# Editing a minibinder against a Pseudonocardia protein

The target is the PEP-utilising enzyme mobile domain-containing protein from Pseudonocardia broussonetiae.

Target sequence: MAEVLAEGYNVFDTAKSPSGTIKYLEKPADVIGLIKSGKLKDHILLVRGGTTTFLAPALSMGAIGVITMSGSPESHLGILTREFQTPCVMTASLTTSESRYVVGETGDEHFVEIAKALDGRKVRLECTDHEVGRVVADD

Starting binder: GDIFDELYELLEELEDAPDEDELEEDLERLFAAFMDLIERFEEYYDDNDDDDDDDEEEFFEEFEAFLKAFRDFRKRRDDKDERR

A model of the two together, with the target as the first chain:
């Protein structure tokens, strides 16, 4: 039985279930570096929020999946992932943690905890449920 | 709008690049312009969180249109290089 590492809001229903190694991207240079490396499609991309539009070039270049730690499906990044039909799980929380994102209250420790737990893990996204997207261990 | 004209010109130069050195140089210029545009977009619209207007929607629509054009460029190159 595969372990569910995190859950969040599913942006759109899809039978696509991409698998890849999670890569945490913090700034525009990280995105460009990954694109230039030629390894973009090996990774499920992890970003802090739904307002983090610097991911947009990666979507154009064929990114296979996205996880955010804050934001909503109605954000600009949510709209873009839906338009590009890239599976996306937004505002993901770890199943092993009680910490949850709260607008205006959540500090950096929340995001650092999630990134440390997920970055580098081989996962698969499951996005068939209308409301819940799942990050499933695939290692 | 006019701020996207440079991006479309750079994309056209990518299509016309005569060799790998010019292609790489044009890609660097395109990505630099792209990231500059994104930074200005996020800075401007983050400052106006409580007052959305028609200009923001028009900008985002043009931004999305360019992203699709860039994807189409990449797909054309992928089709030529597909499967060896």

All structures and binding changes here are computed predictions, not laboratory measurements.

## F41H and L67S

Binder F41, in helix 2, rests against target H76, while L67, in helix 3, meets target A56, L80 and F84. What happens when both become polar?

Prediction: Binding is weaker, and the starting design remains the baseline. No reliable bound arrangement emerges. Lost hydrophobic surface may be responsible, but the two edits cannot be separated.

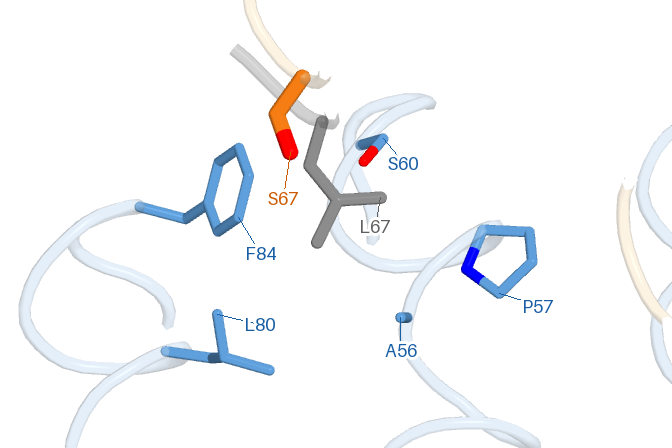
L67S near target A56, S60, L80 and F84, with the old side chain gray, the new one orange and target residues blue. In every panel, a dashed line is a polar contact in that particular model; the text follows the consensus of the predictions, so the two can differ.

## F31L

In helix 2, binder F31 lies against target I32 and I35. How does a smaller leucine fare there?

Prediction: Binding is stronger, and this candidate becomes the baseline. L31 keeps both contacts, and binder M35 gains one with target V31. Removing the ring may let these aliphatic surfaces fit more closely.

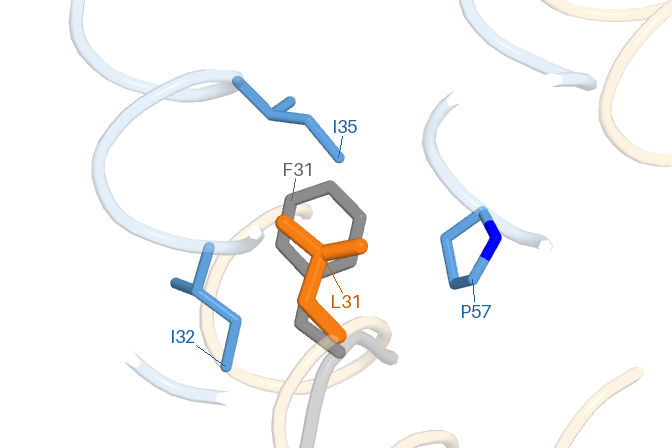
F31L beside target I32, I35 and P57.

## A32E and D52Y

Neither binder A32, in helix 2, nor D52, in a loop, touches the target consistently. Do glutamate and tyrosine make a difference?

Prediction: The pair gives stronger binding and is carried forward. E32 only grazes target I32, Y52 finds no lasting partner, and binder F41 renews its original contact with target H76. These contacts do not clearly explain the gain.

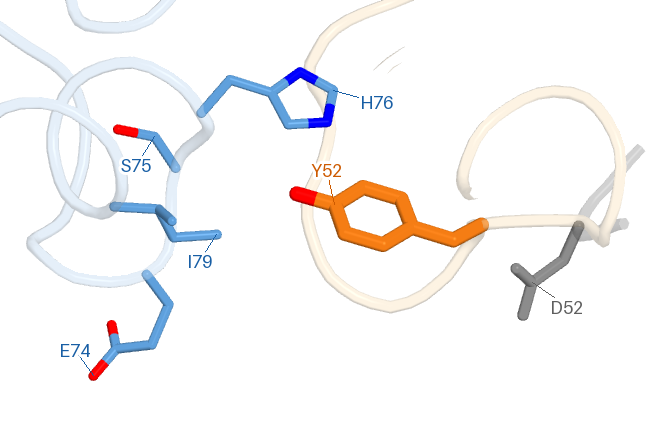
D52Y near target E74, S75, H76 and I79, with the two binders overlaid.

## E64P and K68E

In helix 3, binder E64 touches target L80 and the like-charged E83. Binder K68 forms a salt bridge with that glutamate and contacts target F84. What do a proline and a charge reversal do?

Prediction: Binding is much weaker, so the baseline stays. The binder cannot be placed with confidence. Proline probably disturbs the helix, and E68 would replace attraction to target E83 with repulsion.

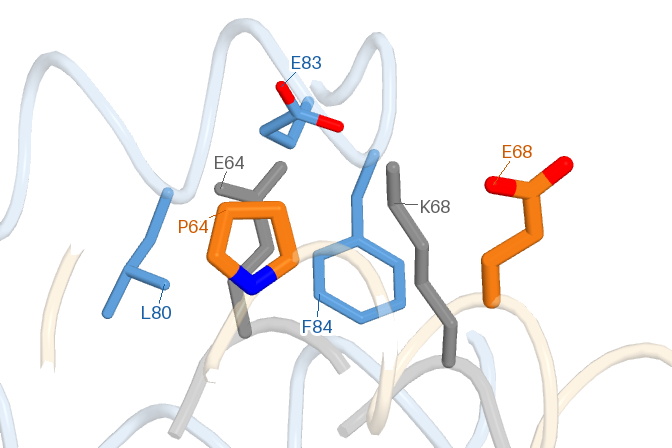
E64P and K68E opposite target L80, E83 and F84.

## R74I

Binder R74, in helix 3, hydrogen bonds to the backbone of target S60 and leans on M61, but sits near the target's positive K41. How does an uncharged isoleucine compare?

Prediction: Binding weakens, and arginine stays. I74 retains only the M61 contact, suggesting that the hydrogen bond is worth more than relief from repulsion.

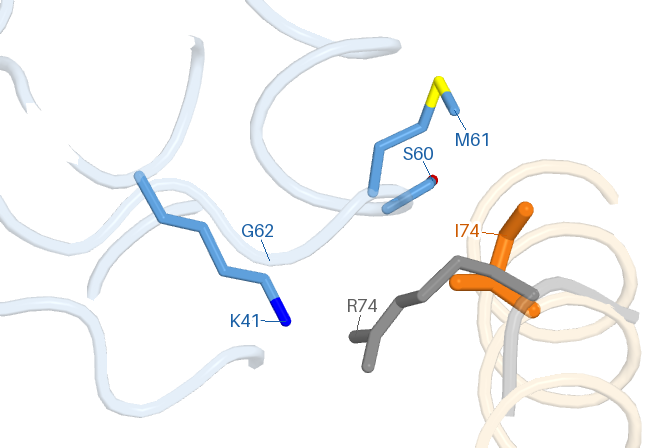
R74I among target K41, S60 and M61.

## F60M, L67V, R71Y and R74I

Along helix 3, binder F60 meets target H76, I79 and L80, and L67 meets target A56, L80 and F84. Binder R71 and R74 share target S60 and reach F84 and M61, respectively. What if all four change?

Prediction: This candidate binds much more weakly and is dropped. It has no dependable placement, perhaps because so much of the helix's contact face is reshaped at once.

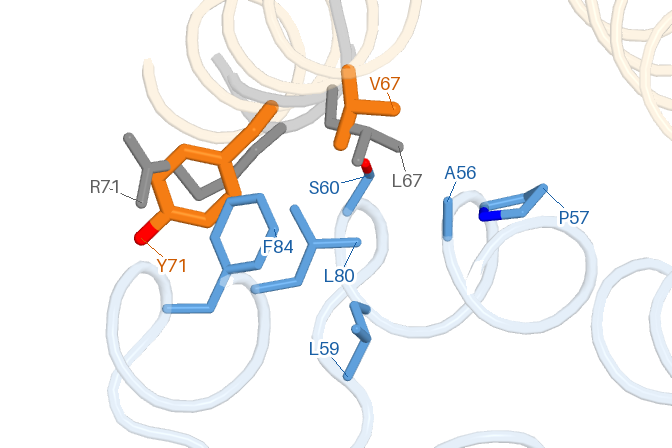
L67V and R71Y near target A56, S60, L80 and F84.

## E57N

Binder E57, in helix 3, has no regular target partner. Does swapping its charge for a neutral amide matter?

Prediction: Binding is essentially unchanged, and the baseline keeps E57. Asparagine also makes no consistent contact, which likely explains the indifference.

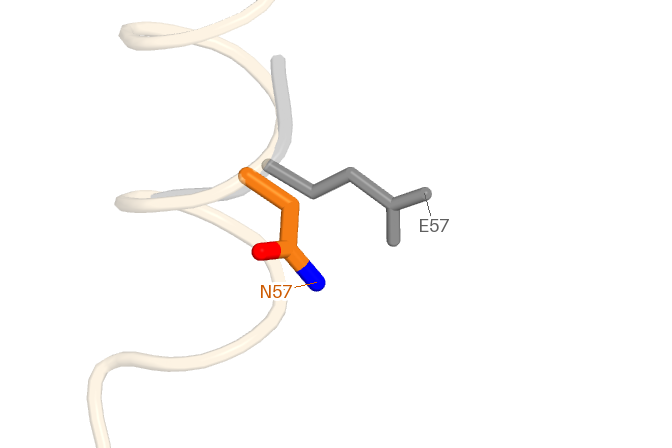
E57N, with no target residue close enough to draw.

## E64L

Binder E64 touches target L80 and E83, placing two negative charges close together. What does leucine do here?

Prediction: Binding is much weaker, and the baseline is unchanged. L64 touches E83 but loses L80, while binder M35 and F41 lose target F54 and H76, respectively. In this background, the edit may shift how the whole binder sits.

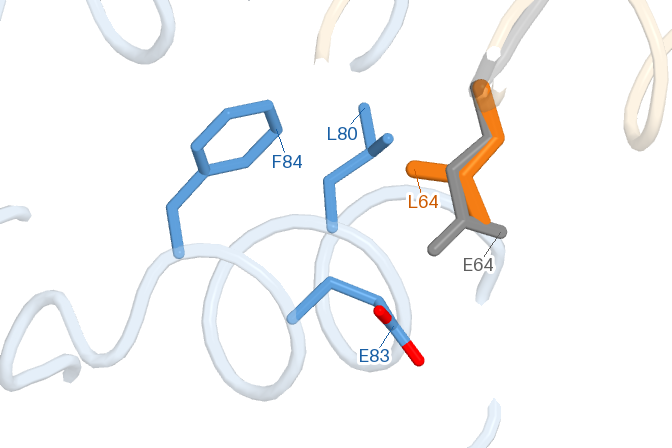
E64L beside target L80, E83 and F84.

## I38L

Binder I38, in helix 2, nestles against target T53, F54 and P57. Leucine is the same size but branches differently. Does that matter?

Prediction: Weaker binding leaves I38 in place. L38 keeps T53 and F54 but misses P57, so side chain shape appears to count here.

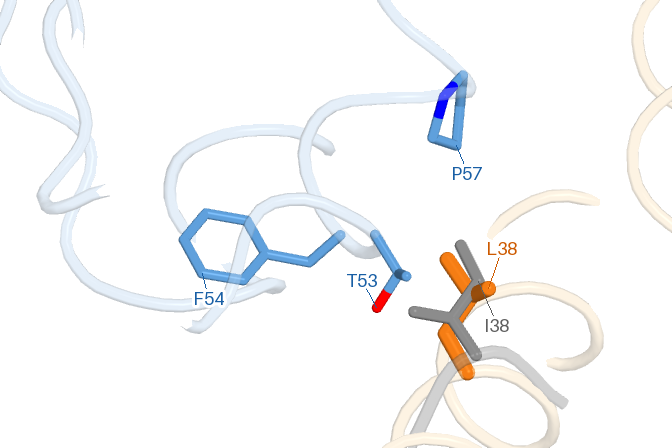
I38L against target T53, F54 and P57.

## F41L, E42F, R74K and D78N

In helix 2, binder F41 touches target H76 and E42 hydrogen bonds to target T53. In helix 3, R74 bonds to the target's S60 backbone and D78 grazes target K41. How do these four edits fare together?

Prediction: Binding is far weaker, and none is kept. The complex has no trustworthy arrangement. Phenylalanine cannot make E42's hydrogen bonds, one plausible cause among several.

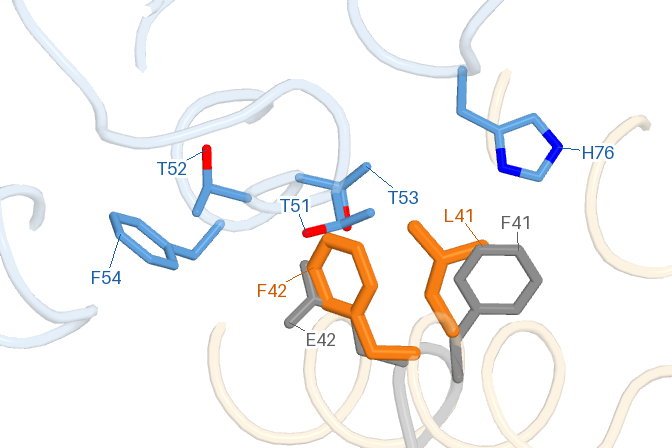
E42F and F41L near target T52, T53, F54 and H76, with the two binders overlaid.

## M35Q

Binder M35, in helix 2, reaches into a patch formed by target P28, V31, I32, F54 and P57. How does glutamine, similar in length but polar, compare?

Prediction: Binding becomes much weaker, so methionine stays. Q35 only skims target P28, A29 and I32. Binder I38 loses target T53, and F41 moves from target H76 to T53. An amide probably suits this greasy patch poorly.

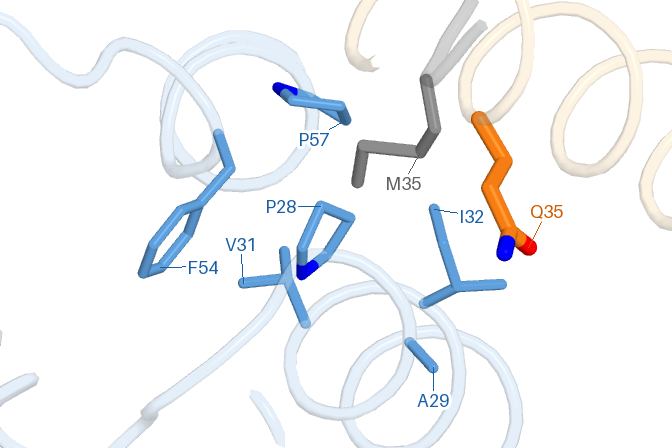
M35Q among target P28, V31, I32, F54 and P57.

## E32D, E42D, E64Y and R71Q

Binder E32 grazes target I32, E42 hydrogen bonds to target T53, E64 meets target L80 and E83, and R71 lies across target S60 and F84. What follows from three shorter side chains and a tyrosine?

Prediction: The result is weaker binding, and the baseline holds. D32 and Q71 keep their partners. Y64 hydrogen bonds to E83 and touches F84, but binder K68 loses its salt bridge. D42 loses the T53 hydrogen bonds, probably for lack of reach. Either loss could contribute.

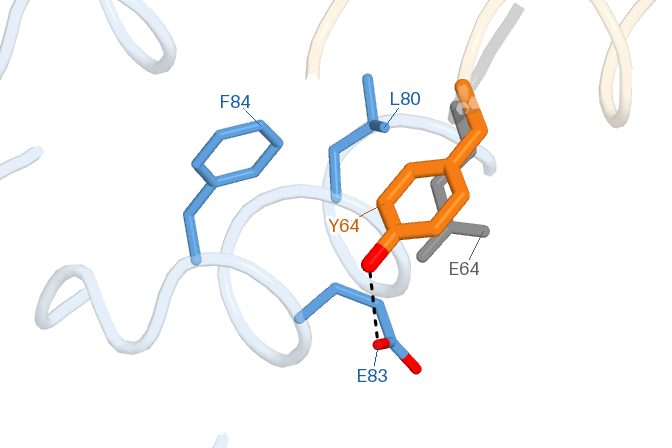
E64Y near target L80, E83 and F84.

## F70L and R74E

In helix 3, binder F70 and R74 both contact target S60 and M61, with R74 also near target K41. What do a smaller hydrophobe and an opposite charge bring?

Prediction: Binding is much weaker, and the candidate is set aside. L70 keeps both contacts. E74 forms a salt bridge with K41 but gives up the S60 backbone hydrogen bond. R74I loses that bond too, making it a likely factor.

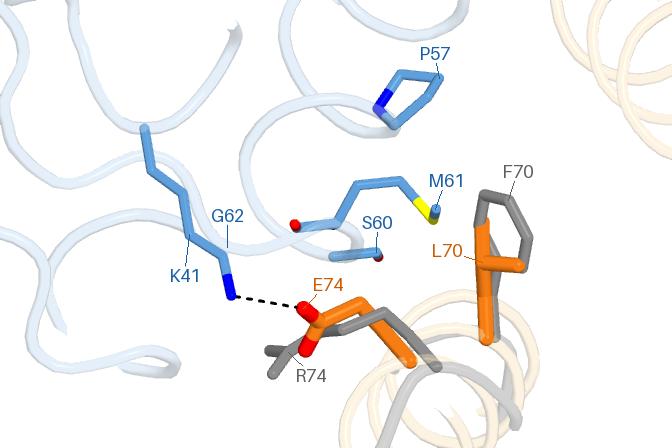
R74E and F70L beside target K41, S60 and M61.

## M35H, Y52E, L67H and F70W

Binder M35 fills the patch around target V31, L67 meets target A56, L80 and F84, and F70 covers target S60 and M61. The binder's Y52 has no steady partner. How do two histidines, a glutamate and a bulkier ring fare?

Prediction: Much weaker binding rules this candidate out. No convincing complex emerges. A polar ring at binder position 35 could echo M35Q, though its effect is not isolated.

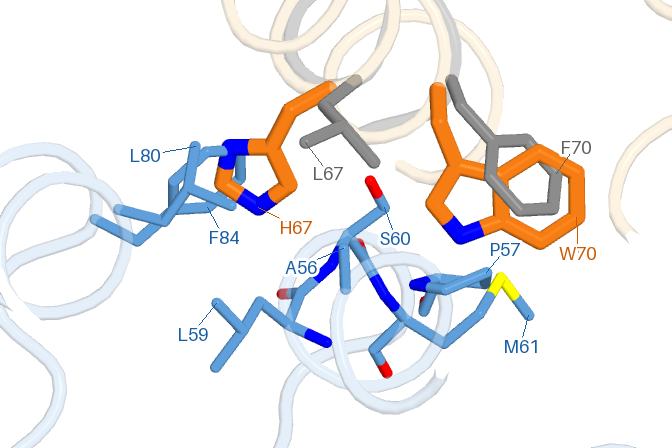
L67H and F70W near target A56, S60, M61 and F84, with the two binders overlaid.

## E39M, E57N, E64L and L67A

Binder E39, in helix 2, and E57 lack steady contacts. Binder E64 and L67 share target L80, with E64 also on target E83 and L67 on target A56 and F84. What happens when three acids go and L67 shrinks?

Prediction: Binding is stronger, and all four edits enter the baseline. M39 reaches target P28, L64 touches E83, and N57 stays unpartnered. A67 keeps F84 and a backbone hydrogen bond to target S60. Binder L27 and F34 gain target M61 and A56, respectively, while L31 loses target I32.

Alone, E64L is predicted to hurt badly and E57N does little, so context matters. M39 may extend the hydrophobic face, or the small A67 may let the helices settle differently.

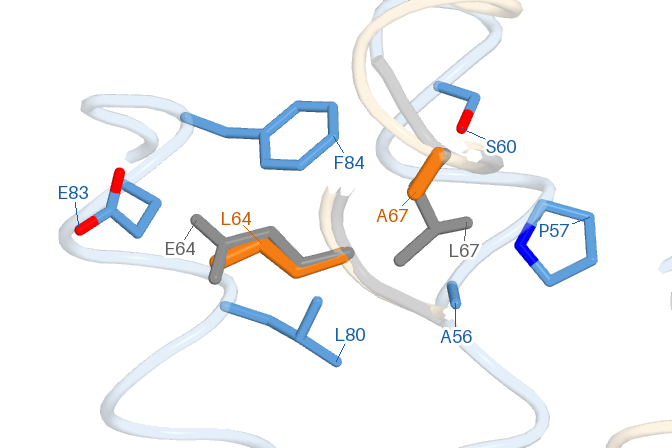
L67A and E64L opposite target A56, S60, L80, E83 and F84.

## L23F, E28M, F63V and F70L

In helix 2, binder L23 has no steady contact and E28 forms a salt bridge with target K36. In helix 3, F63 meets target A56 and L80, and F70 meets target S60 and M61. What comes of adding one ring, removing two and replacing the acid?

Prediction: Binding strengthens, making this the baseline. M28 lies along K36, L70 keeps its partners, V63 skims target T53 and A56, and F23 has no steady contact. Binder L31 gains target M61, Y52 gains target S75, and N57 hydrogen bonds to target H76. Binder F41 leaves H76, and D78 loses a salt bridge to target K41. Smaller helix 3 residues may allow this repositioning, but no single edit can take the credit.

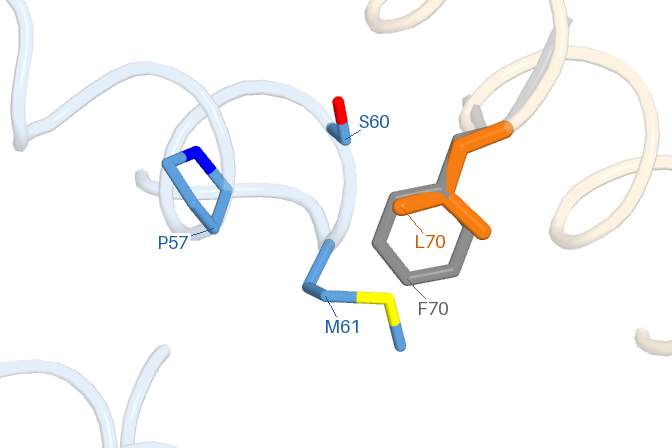
F70L beside target P57, S60 and M61.

## The resulting design

That last candidate is the best overall, with much stronger predicted binding than the start and a confidently modelled interface. It carries L23F, E28M, F31L, A32E, E39M, D52Y, E57N, F63V, E64L, L67A and F70L.

Final binder: GDIFDELYELLEELEDAPDEDEFEEDLMRLLEAFMDLIMRFEEYYDDNDDDYDDDENEFFEEVLAFAKALRDFRKRRDDKDERR

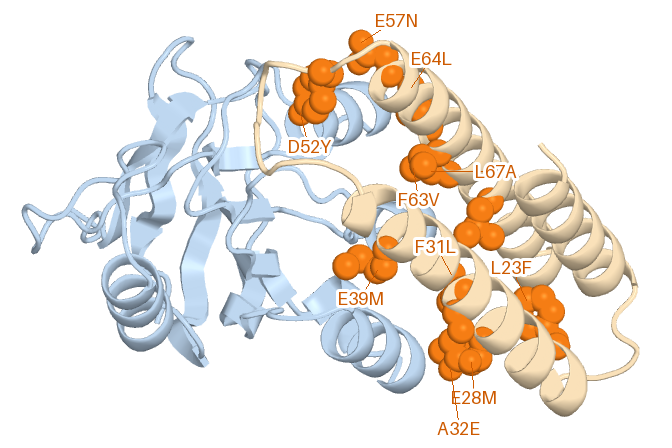
The final complex, with the target pale blue, the binder pale orange and side chains that differ from the start as orange spheres.

## What this target wants from a binder

The predictions favor a largely aliphatic face on binder helix 2: leucine at 31 against target I35, methionine at 35 in the patch around target V31 and F54, and isoleucine at 38 against target P57. Binder M39 extends this face, and E42 appears to need its full length to hydrogen bond with target T53.

On helix 3, they favor keeping F60 against target H76, I79 and L80, K68 paired with target E83, R71 across target S60 and F84, and R74 bonded to the S60 backbone. Of these, only R74 is tested alone. Smaller residues at binder positions 63, 67 and 70, and Y52 and N57 near target H76, are favored only as parts of combinations.

The predictions argue against a polar residue at binder position 35, leucine at 38, and trading away R74's hydrogen bond, even for a salt bridge. They also disfavor E64P with K68E, and E64L on its own.